The target is maleylacetoacetate isomerase from Rhodospirillales. Its site combines a helical surface with neighbouring loops, and the binder is a nanobody.

Target sequence: MIKLYDFFNSGASYRTRIALNLKKLDYEQIPIHLTQDGGKQFSEEYSNINPQNYVPTLIDGNVQVIQSMAIMEYLEELYPEPRLLPGSIADRANIRALANIVACDIHPINNLRVRLFLENEMQVDKLKQKLWIENWIFSGFSAYEKAYNAGPKGKFSYGDSPTIADACLIPQMANARRNDCDLSNFTILQSIEYECNQLAPFSKALPDNQPK

Starting nanobody: QVQLVESGGGPVEAGGSLRLSCAASGRTDDLIAMAWFRQAPGKEREFLSVLHLEFNIASIADSVKGRFTMSRDPAKITVYLQMNGLKPEDTAVYYCAAVRRVLDGSGNVVNLETDWGQGTQVTVSS

Predicted complex (target, then binder):
């Protein structure tokens, strides 16, 4: 039985839920509440499981994988069908590039821990914090749409089947909406979001559909 | 270093509308955003909206979403706040703000500075 240490509202956990659901894998969710009691991720027990004190962590028998991108690569290698990295070497490189716009260049620099550091340690005011969030989300989403237009297009991020790129994008769009970002100008991303959310693997992964 | 001039305030009946404007002048080359705030008597300054100039995308605070919209004149550094369905609770001084990059001699961003307008009074009678 695959075990997933997650938090319902974590973007990286949300990616991992989507990937597990797309692979049609059963898993046991073990919640780690990131804000209750100062953050359960900092308990001695969980620190021994994930040395970064982040979610998600995937357990598959004796295998323990941290980092949502590494988890999705692990799942792709172990359970190759349905493919989330389909196609040629070049196709797979381009799919990874799309996923990494979110995973490397949006999510980490807008994470709660960074925002709290800006507020509490650097004393950045609320307007400048808002602009920080918007700058990185809007820059990344703009680049994502340009990369989509340079690729095969289709219903999803890369062609007509969901990939790890979609698994990263959809949680980031949900995060942008929670931060009151107006996404109406990103019409390509909204079309992809609509198509993804018609699929059960994506809708089942929604934060509101998770155990709390 | 950026001068901001608000206009369009004044008295208005409940249910009415006003359009505020804010013109920016001076050192406008490094502006990244313009914003609207308000401050009611005895209260803290409240964020209302921000327009990210590069992407031309406005965000509106939940408290006024659906009633207030923010826009800009594409030819000028002038932003607008359209306020519809005004209530007595909207009575406040409304401030324009501009956020700009501060650069060093090599062109690196070393700070963000916020410049404020003088404010314009909006008074909503019942």
């Amino acid at each position: 039985m695959i075990k997933l240490y997650d938090f319902f509202n974590s973007g990286a956990s949300y990616r991992t839920r989507i990937a597990l659901n797309l692979k049609k894998l059963d898993y046991e969710q073990i919640p780690i509440h990131l804000t209750q009691d100062g953050g359960k991720q900092f308990s001695e027990e969980y620190s021994n499981i994930n040395p970064q004190n982040y979610v998600p962590t995937l357990i598959d028998g004796n295998v323990q994988v941290i980092q949502s991108m590494a988890i999705m690569e692990y799942l792709e290698e172990l359970y190759p069908e349905p493919r989330l990295l389909p196609g040629s070497i070049a196709d797979r490189a381009n799919i990874r590039a799309l996923a990494n716009i979110v995973a490397c260049d949006i999510h980490p620099i807008n994470n709660l821990r960074v925002r709290l550091f800006l507020e509490n340690e650097m004393q950045v005011d609320k307007l400048k914090q808002k602009l920080w969030i918007e700058n990185w989300i809007f820059s990344g989403f703009s680049a994502y749409e340009k990369a989509y237009n340079a690729g095969p297009k289709g219903k999803f991020s890369y062609g007509d089947s969901p990939t790890i790129a979609d698994a990263c994008l959809i949680p980031q769009m949900a995060n942008a909406r929670r931060n009151d970002c107006d996404l109406s100008n990103f019409t390509i991303l909204q079309s992809i979001e609509y198509e993804c959310n018609q699929l059960a693997p994506f809708s089942k992964a929604l934060p509101d559909n998770q155990p709390k | 270093q950026v001068q901001l001039v608000e206009s369009g305030g004044g008295p208005v009946e409940a249910g009415g509308s006003l359009r505020l404007s804010c013109a920016a002048s001076g050192r406008t080359d490094d502006l990244i955003a313009m914003a609207w705030f308000r401050q009611a008597p005895g209260k803290e300054r409240e964020f209302l909206s921000v327009l990210h100039l590069e992407f031309n995308i406005a965000s509106i605070a939940d408290s006024v979403k659906g009633r207030f919209t923010m826009s800009r004149d594409p030819a000028k550094i002038t932003v607008y706040l359209q306020m519809n369905g005004l209530k007595p609770e909207d009575t406040a001084v409304y401030y324009c703000a501009a956020v700009r990059r501060v650069l060093d001699g090599s062109g690196n961003v070393v700070n963000l500075e916020t410049d404020w307008g003088q404010g314009t009074q909006v008074t909503v009678s019942s």

All structures and outcomes here are computed predictions, with no experiment to confirm them. Residues are numbered sequentially along each chain, not by an antibody scheme.

At the start, the binder's Ala33, Ala35, Phe37, Val50 and Val99 cover the target's Leu127 and Leu131, while CDR2, the second binding loop, lies across the target's Phe138. Each design makes replacements in the template, the best sequence so far.

Q: What does A58Q, in CDR2, do to the starting template?

A: Computed binding goes down. Ala58 only grazes the target's Asp182, and with glutamine the nanobody cannot be placed reliably. So faint a contact does not explain the loss.

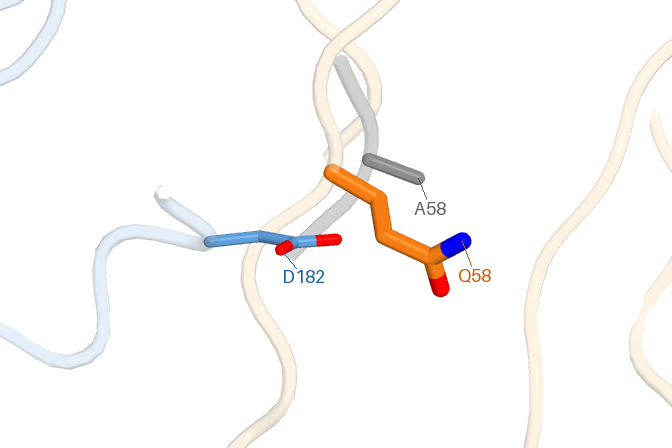
A58Q beside the target's Asp182, with the old side chain gray, the new one orange and the target blue. Here and below, any dashes link polar atoms that lie close in one sampled model; the description keeps to bonds found in a majority of the models.

Q: How do V99L and R101Y, both in CDR3, fare together?

A: They lower computed binding. Val99 rests against the target's Leu127 and Leu131, whereas Arg101 has no lasting partner. A longer side chain at 99 might crowd the leucines, but the new complex is too uncertain to show this.

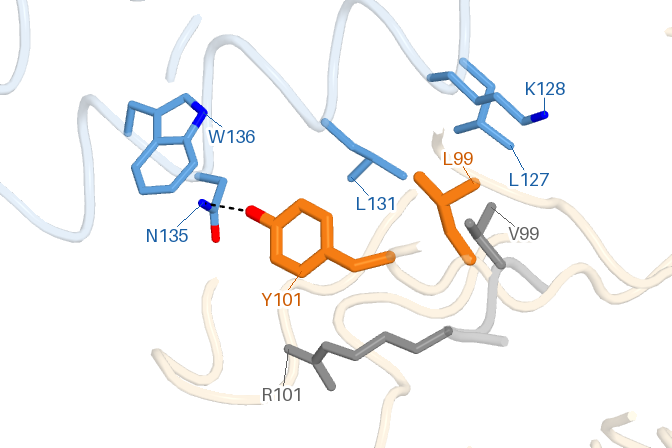
V99L and R101Y with the target's Leu127, Lys128, Leu131, Asn135 and Trp136.

Q: What follows from F55T and I57V in CDR2?

A: Computed binding falls. Both original residues lean on the target's Phe138, with Phe55 also reaching its Ser139, and Ile57 its Asp182 and Phe186. Smaller side chains probably leave this largely aromatic patch less well covered, though no dependable structure emerges.

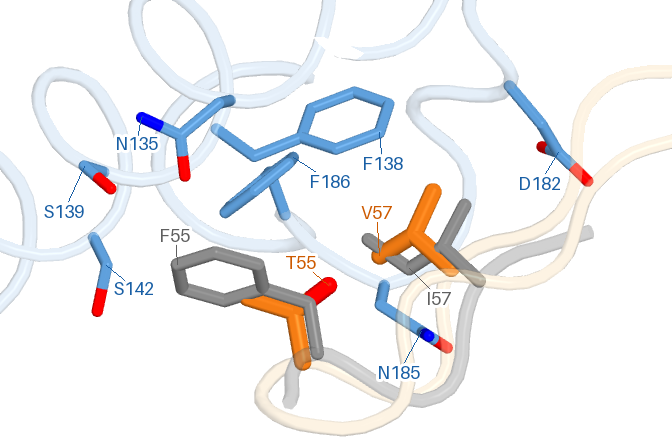
F55T and I57V near the target's Phe138, Ser139, Asp182 and Phe186.

Q: What about H52Y in CDR2 with N111S in CDR3?

A: Computed binding goes down. His52 touches the target's Phe138, while Asn111 makes no regular contact. The bulkier tyrosine is the likelier culprit, although its placement is unresolved.

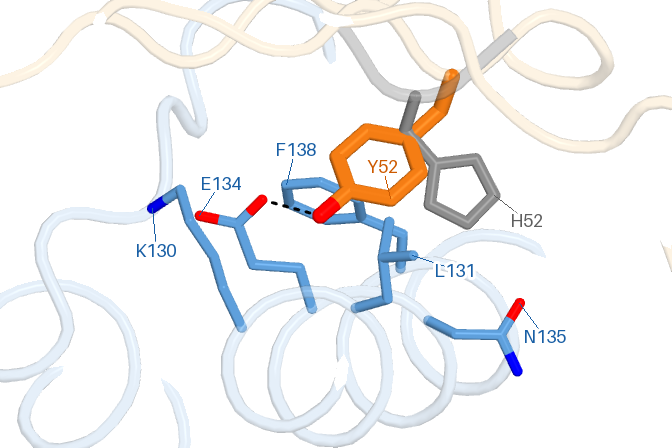
H52Y with the target's Leu131, Glu134, Asn135 and Phe138.

Q: How does the template respond to S59R and L112F?

A: Its computed binding drops. Ser59 in CDR2 hydrogen-bonds to the target's Glu134 and the backbone of its Asp180. Leu112 in CDR3 lies against the target's Lys128 and bonds to it through the backbone. Arginine might seem suited to acidic neighbours, but no clear binding mode results, and either replacement may be too large.

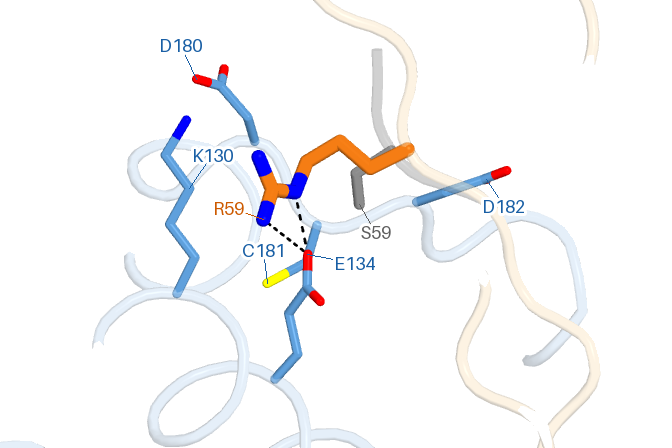
S59R among the target's Lys130, Glu134, Asp180 and Asp182.

Q: What does V99L do alone?

A: Computed binding goes down, and the nanobody's position becomes uncertain. Even without R101Y, this template does not appear to accommodate an extra carbon beside the target's Leu127 and Leu131.

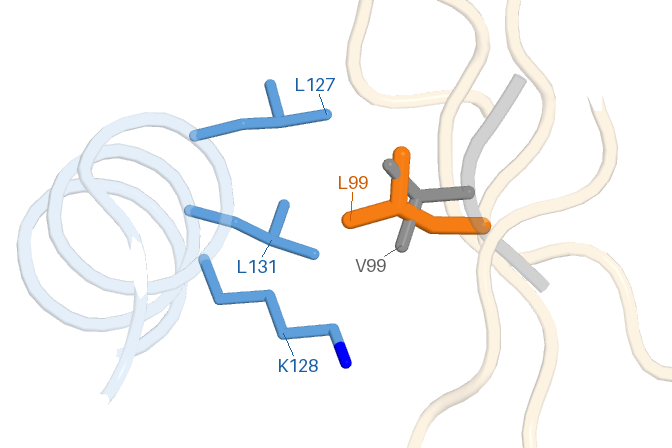
V99L with the target's Leu127, Lys128 and Leu131.

Q: Where do F55W and A58E take the design?

A: Toward lower computed binding, with no trustworthy arrangement of the chains. Tryptophan may fit poorly where Phe55 meets the target's Phe138 and Ser139, and glutamate may be repelled by its Asp182. The two effects cannot be separated.

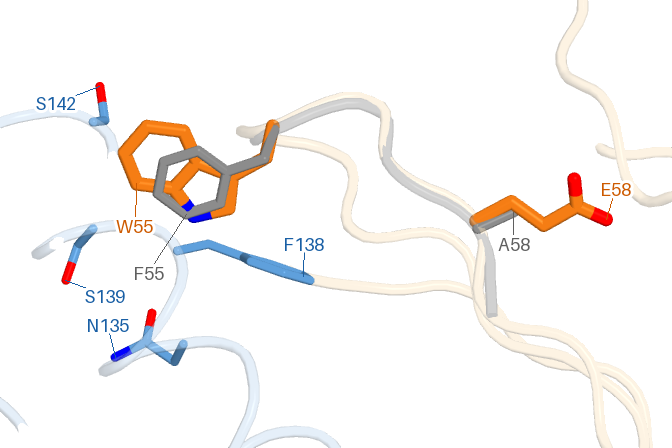
F55W and A58E with the target's Asn135, Phe138, Ser139 and Ser142.

Q: What happens with D30G in CDR1 and H52N?

A: Computed binding goes up sharply, and this design becomes the template. Position 52 trades its contact with the target's Phe138 for a hydrogen bond to Glu134, a natural partner for an amide. Nearby, the binder's Ile32 reaches the target's Leu131, Phe55 reaches Asn135, and Ser59 bonds to the Asp182 backbone. The binder's Asp62 no longer crowds the target's like-charged Asp180, though Val50 and Ile57 lose some packing. Position 30 has no stable contact before or after, but glycine could reshape CDR1, so the credit belongs to the pair.

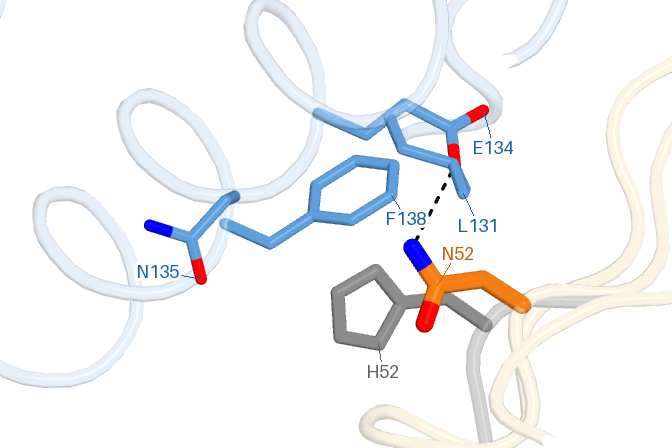
H52N with the target's Leu131, Glu134, Asn135 and Phe138.

Q: How do I32L and A33S, in CDR1, affect this template?

A: Computed binding falls steeply. Ile32 and Ala33 both touch the target's Leu131. Altered branching or a new hydroxyl may disturb that nonpolar fit, but the complex is too poorly defined to tell.

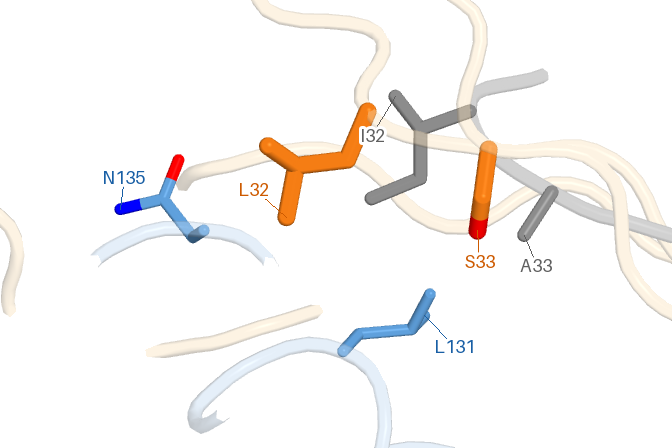
I32L and A33S beside the target's Leu131 and Asn135.

Q: What comes of L31I in CDR1 with N52L?

A: A large drop in computed binding, with no reliable placement. Leu31 has no consistent partner, whereas Asn52 hydrogen-bonds to the target's Glu134. Leucine is close to asparagine in size but cannot make that bond, which plausibly explains the loss.

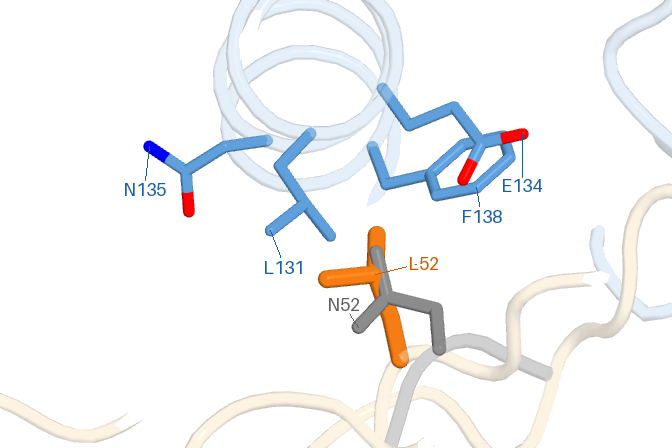
N52L with the target's Leu131, Glu134, Asn135 and Phe138.

Q: What does N111S do by itself?

A: Computed binding stays about level, and the template is kept. Neither side chain holds on to the target, which supports the suspicion that tyrosine was the trouble when H52Y accompanied this replacement.

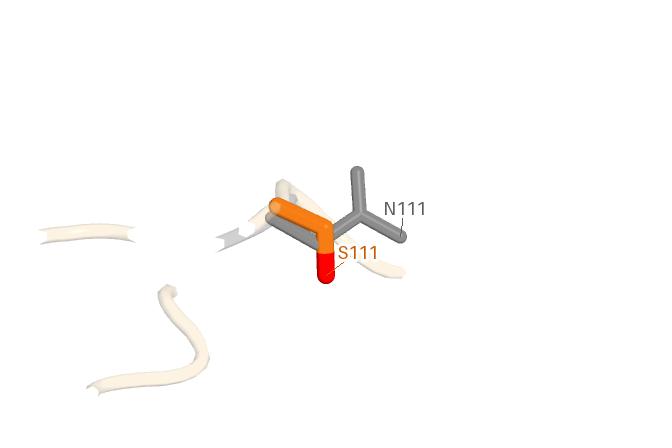
N111S, with no target residue near enough to draw.

Q: What is the effect of V99L with L103K in CDR3?

A: Computed binding rises greatly, and both replacements enter the template. Leu99 keeps the contacts with the target's Leu127 and Leu131 and adds Lys128, while position 103 has no steady partner in either form. The binder's Phe37 gains the target's Lys126, although Ile32 leaves Leu131 and Phe55 leaves Asn135. Since V99L alone hurt the starting design, its value seems to depend on context, whether D30G and H52N or L103K. Lys103 may also contribute in its own right.

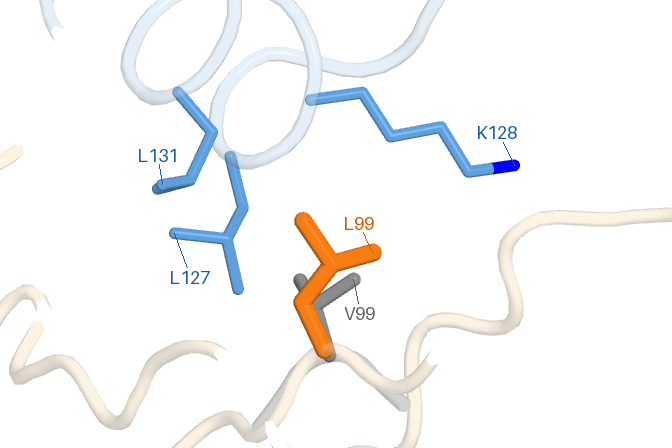
V99L beside the target's Leu127, Lys128 and Leu131.

Q: How does A58Q fare on this template?

A: Computed binding goes up, and Gln58 is carried forward. Like alanine, it only brushes the target's Asp182, so local contacts do not explain the gain. Elsewhere, the binder's framework Glu44 forms a salt bridge with the target's Lys126 while nearing its like-charged Glu119, and the binder's Ala35 leaves Leu127. Perhaps the nanobody settles differently, in a way the starting design could not.

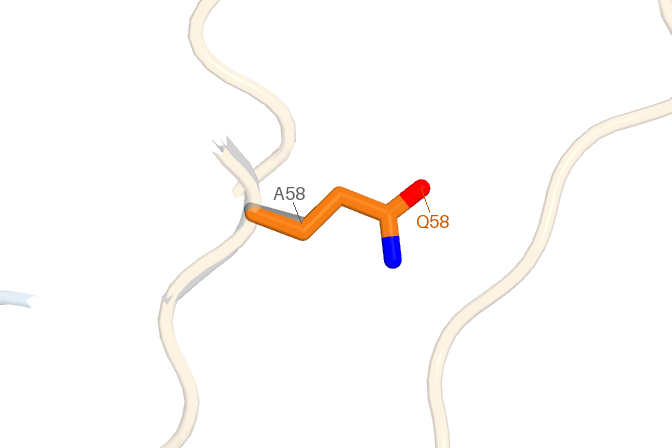
A58Q, with no target residue within drawing range.

Q: What do F55I and T114N do together?

A: They send computed binding far down and leave the complex ill defined. Phe55 sits against the target's Phe138 and Ser139. Thr114 in CDR3 hydrogen-bonds to the target's Asp125 and nestles against it and Leu127. Losing either the aromatic ring or threonine's compact pairing of hydroxyl and methyl could be responsible.

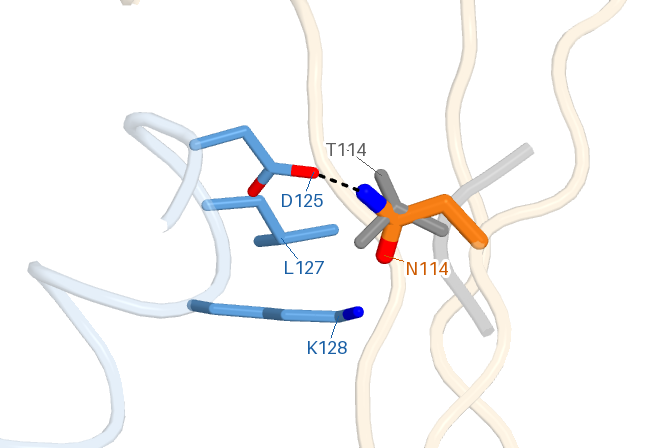
T114N with the target's Asp125, Leu127 and Lys128.

Q: What if L31I is paired with Q58A?

A: Computed binding declines. Position 31 still lacks a regular partner, and position 58 still skims the target's Asp182. The binder's Ala35 regains the target's Leu127, and Glu44 moves away from the target's Glu119. Both shifts look helpful, so the contacts do not account for the result.

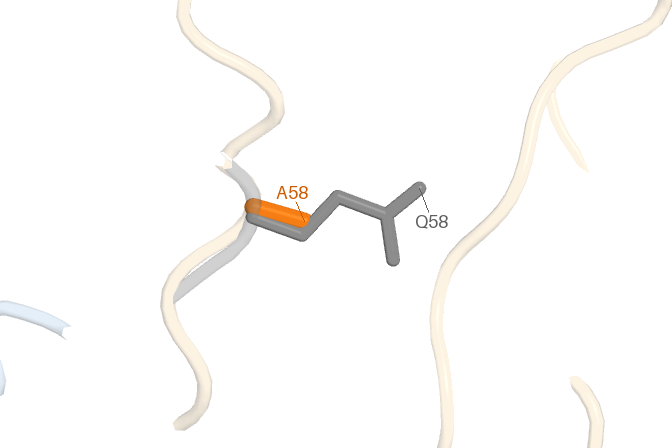
Q58A, with no target residue close enough to show.

Q: And N52H with Q58A?

A: Computed binding goes down a long way, and no convincing complex forms. Both positions return to their starting residues. The loss exceeds that of the previous design, which also carries Q58A, suggesting that the bond from Asn52 to the target's Glu134 matters.

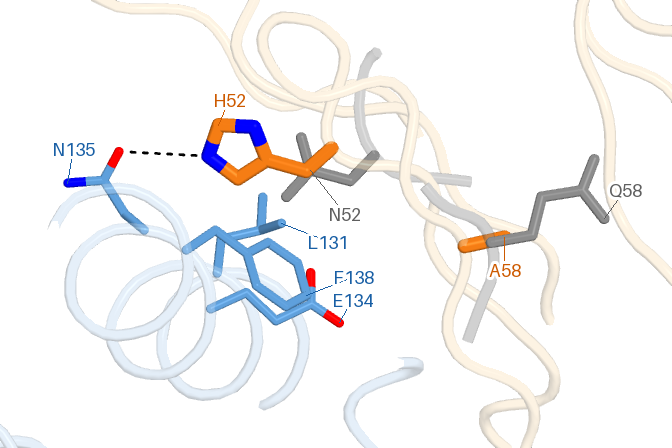
N52H and Q58A with the target's Leu131, Glu134, Asn135 and Phe138.

The best design overall carries D30G, H52N, A58Q, V99L and L103K, and its computed binding is far above that of the start.

Final nanobody: QVQLVESGGGPVEAGGSLRLSCAASGRTDGLIAMAWFRQAPGKEREFLSVLNLEFNIQSIADSVKGRFTMSRDPAKITVYLQMNGLKPEDTAVYYCAALRRVKDGSGNVVNLETDWGQGTQVTVSS

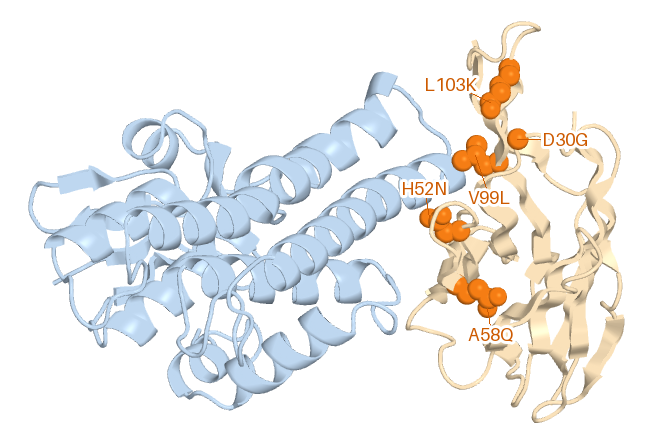
The whole final complex, with the target pale blue, the binder pale orange and side chains that differ from the start as orange spheres.

The predictions favor a binder that covers two nonpolar patches and hydrogen-bonds to the acidic residues around them. The target's Leu127 and Leu131 take nonpolar side chains, here Ala33, Phe37 and Leu99, while the binder's Phe47 and Val50 flank the target's Lys130. The target's Phe138 and Phe186 form a second patch, suited to an aromatic Phe55 and a branched Ile57. Compact polar residues supply hydrogen bonds: Asn52 and Ser59 to the target's Glu134, and Thr114 to its Asp125. The binder's Glu44 and the backbone of Leu112 engage the target's Lys126 and Lys128, respectively.

The predictions disfavor designs with a ring or a leucine at binder position 52, smaller residues at 55 and 57, or larger ones at 59 and 112. Designs that alter 32 and 33, or otherwise replace Phe55, also fare poorly, though all this evidence comes from paired replacements. Leu99 and Gln58 are favored only in templates that already hold Gly30 and Asn52, so a replacement rejected in one setting can deserve another try once the interface has changed.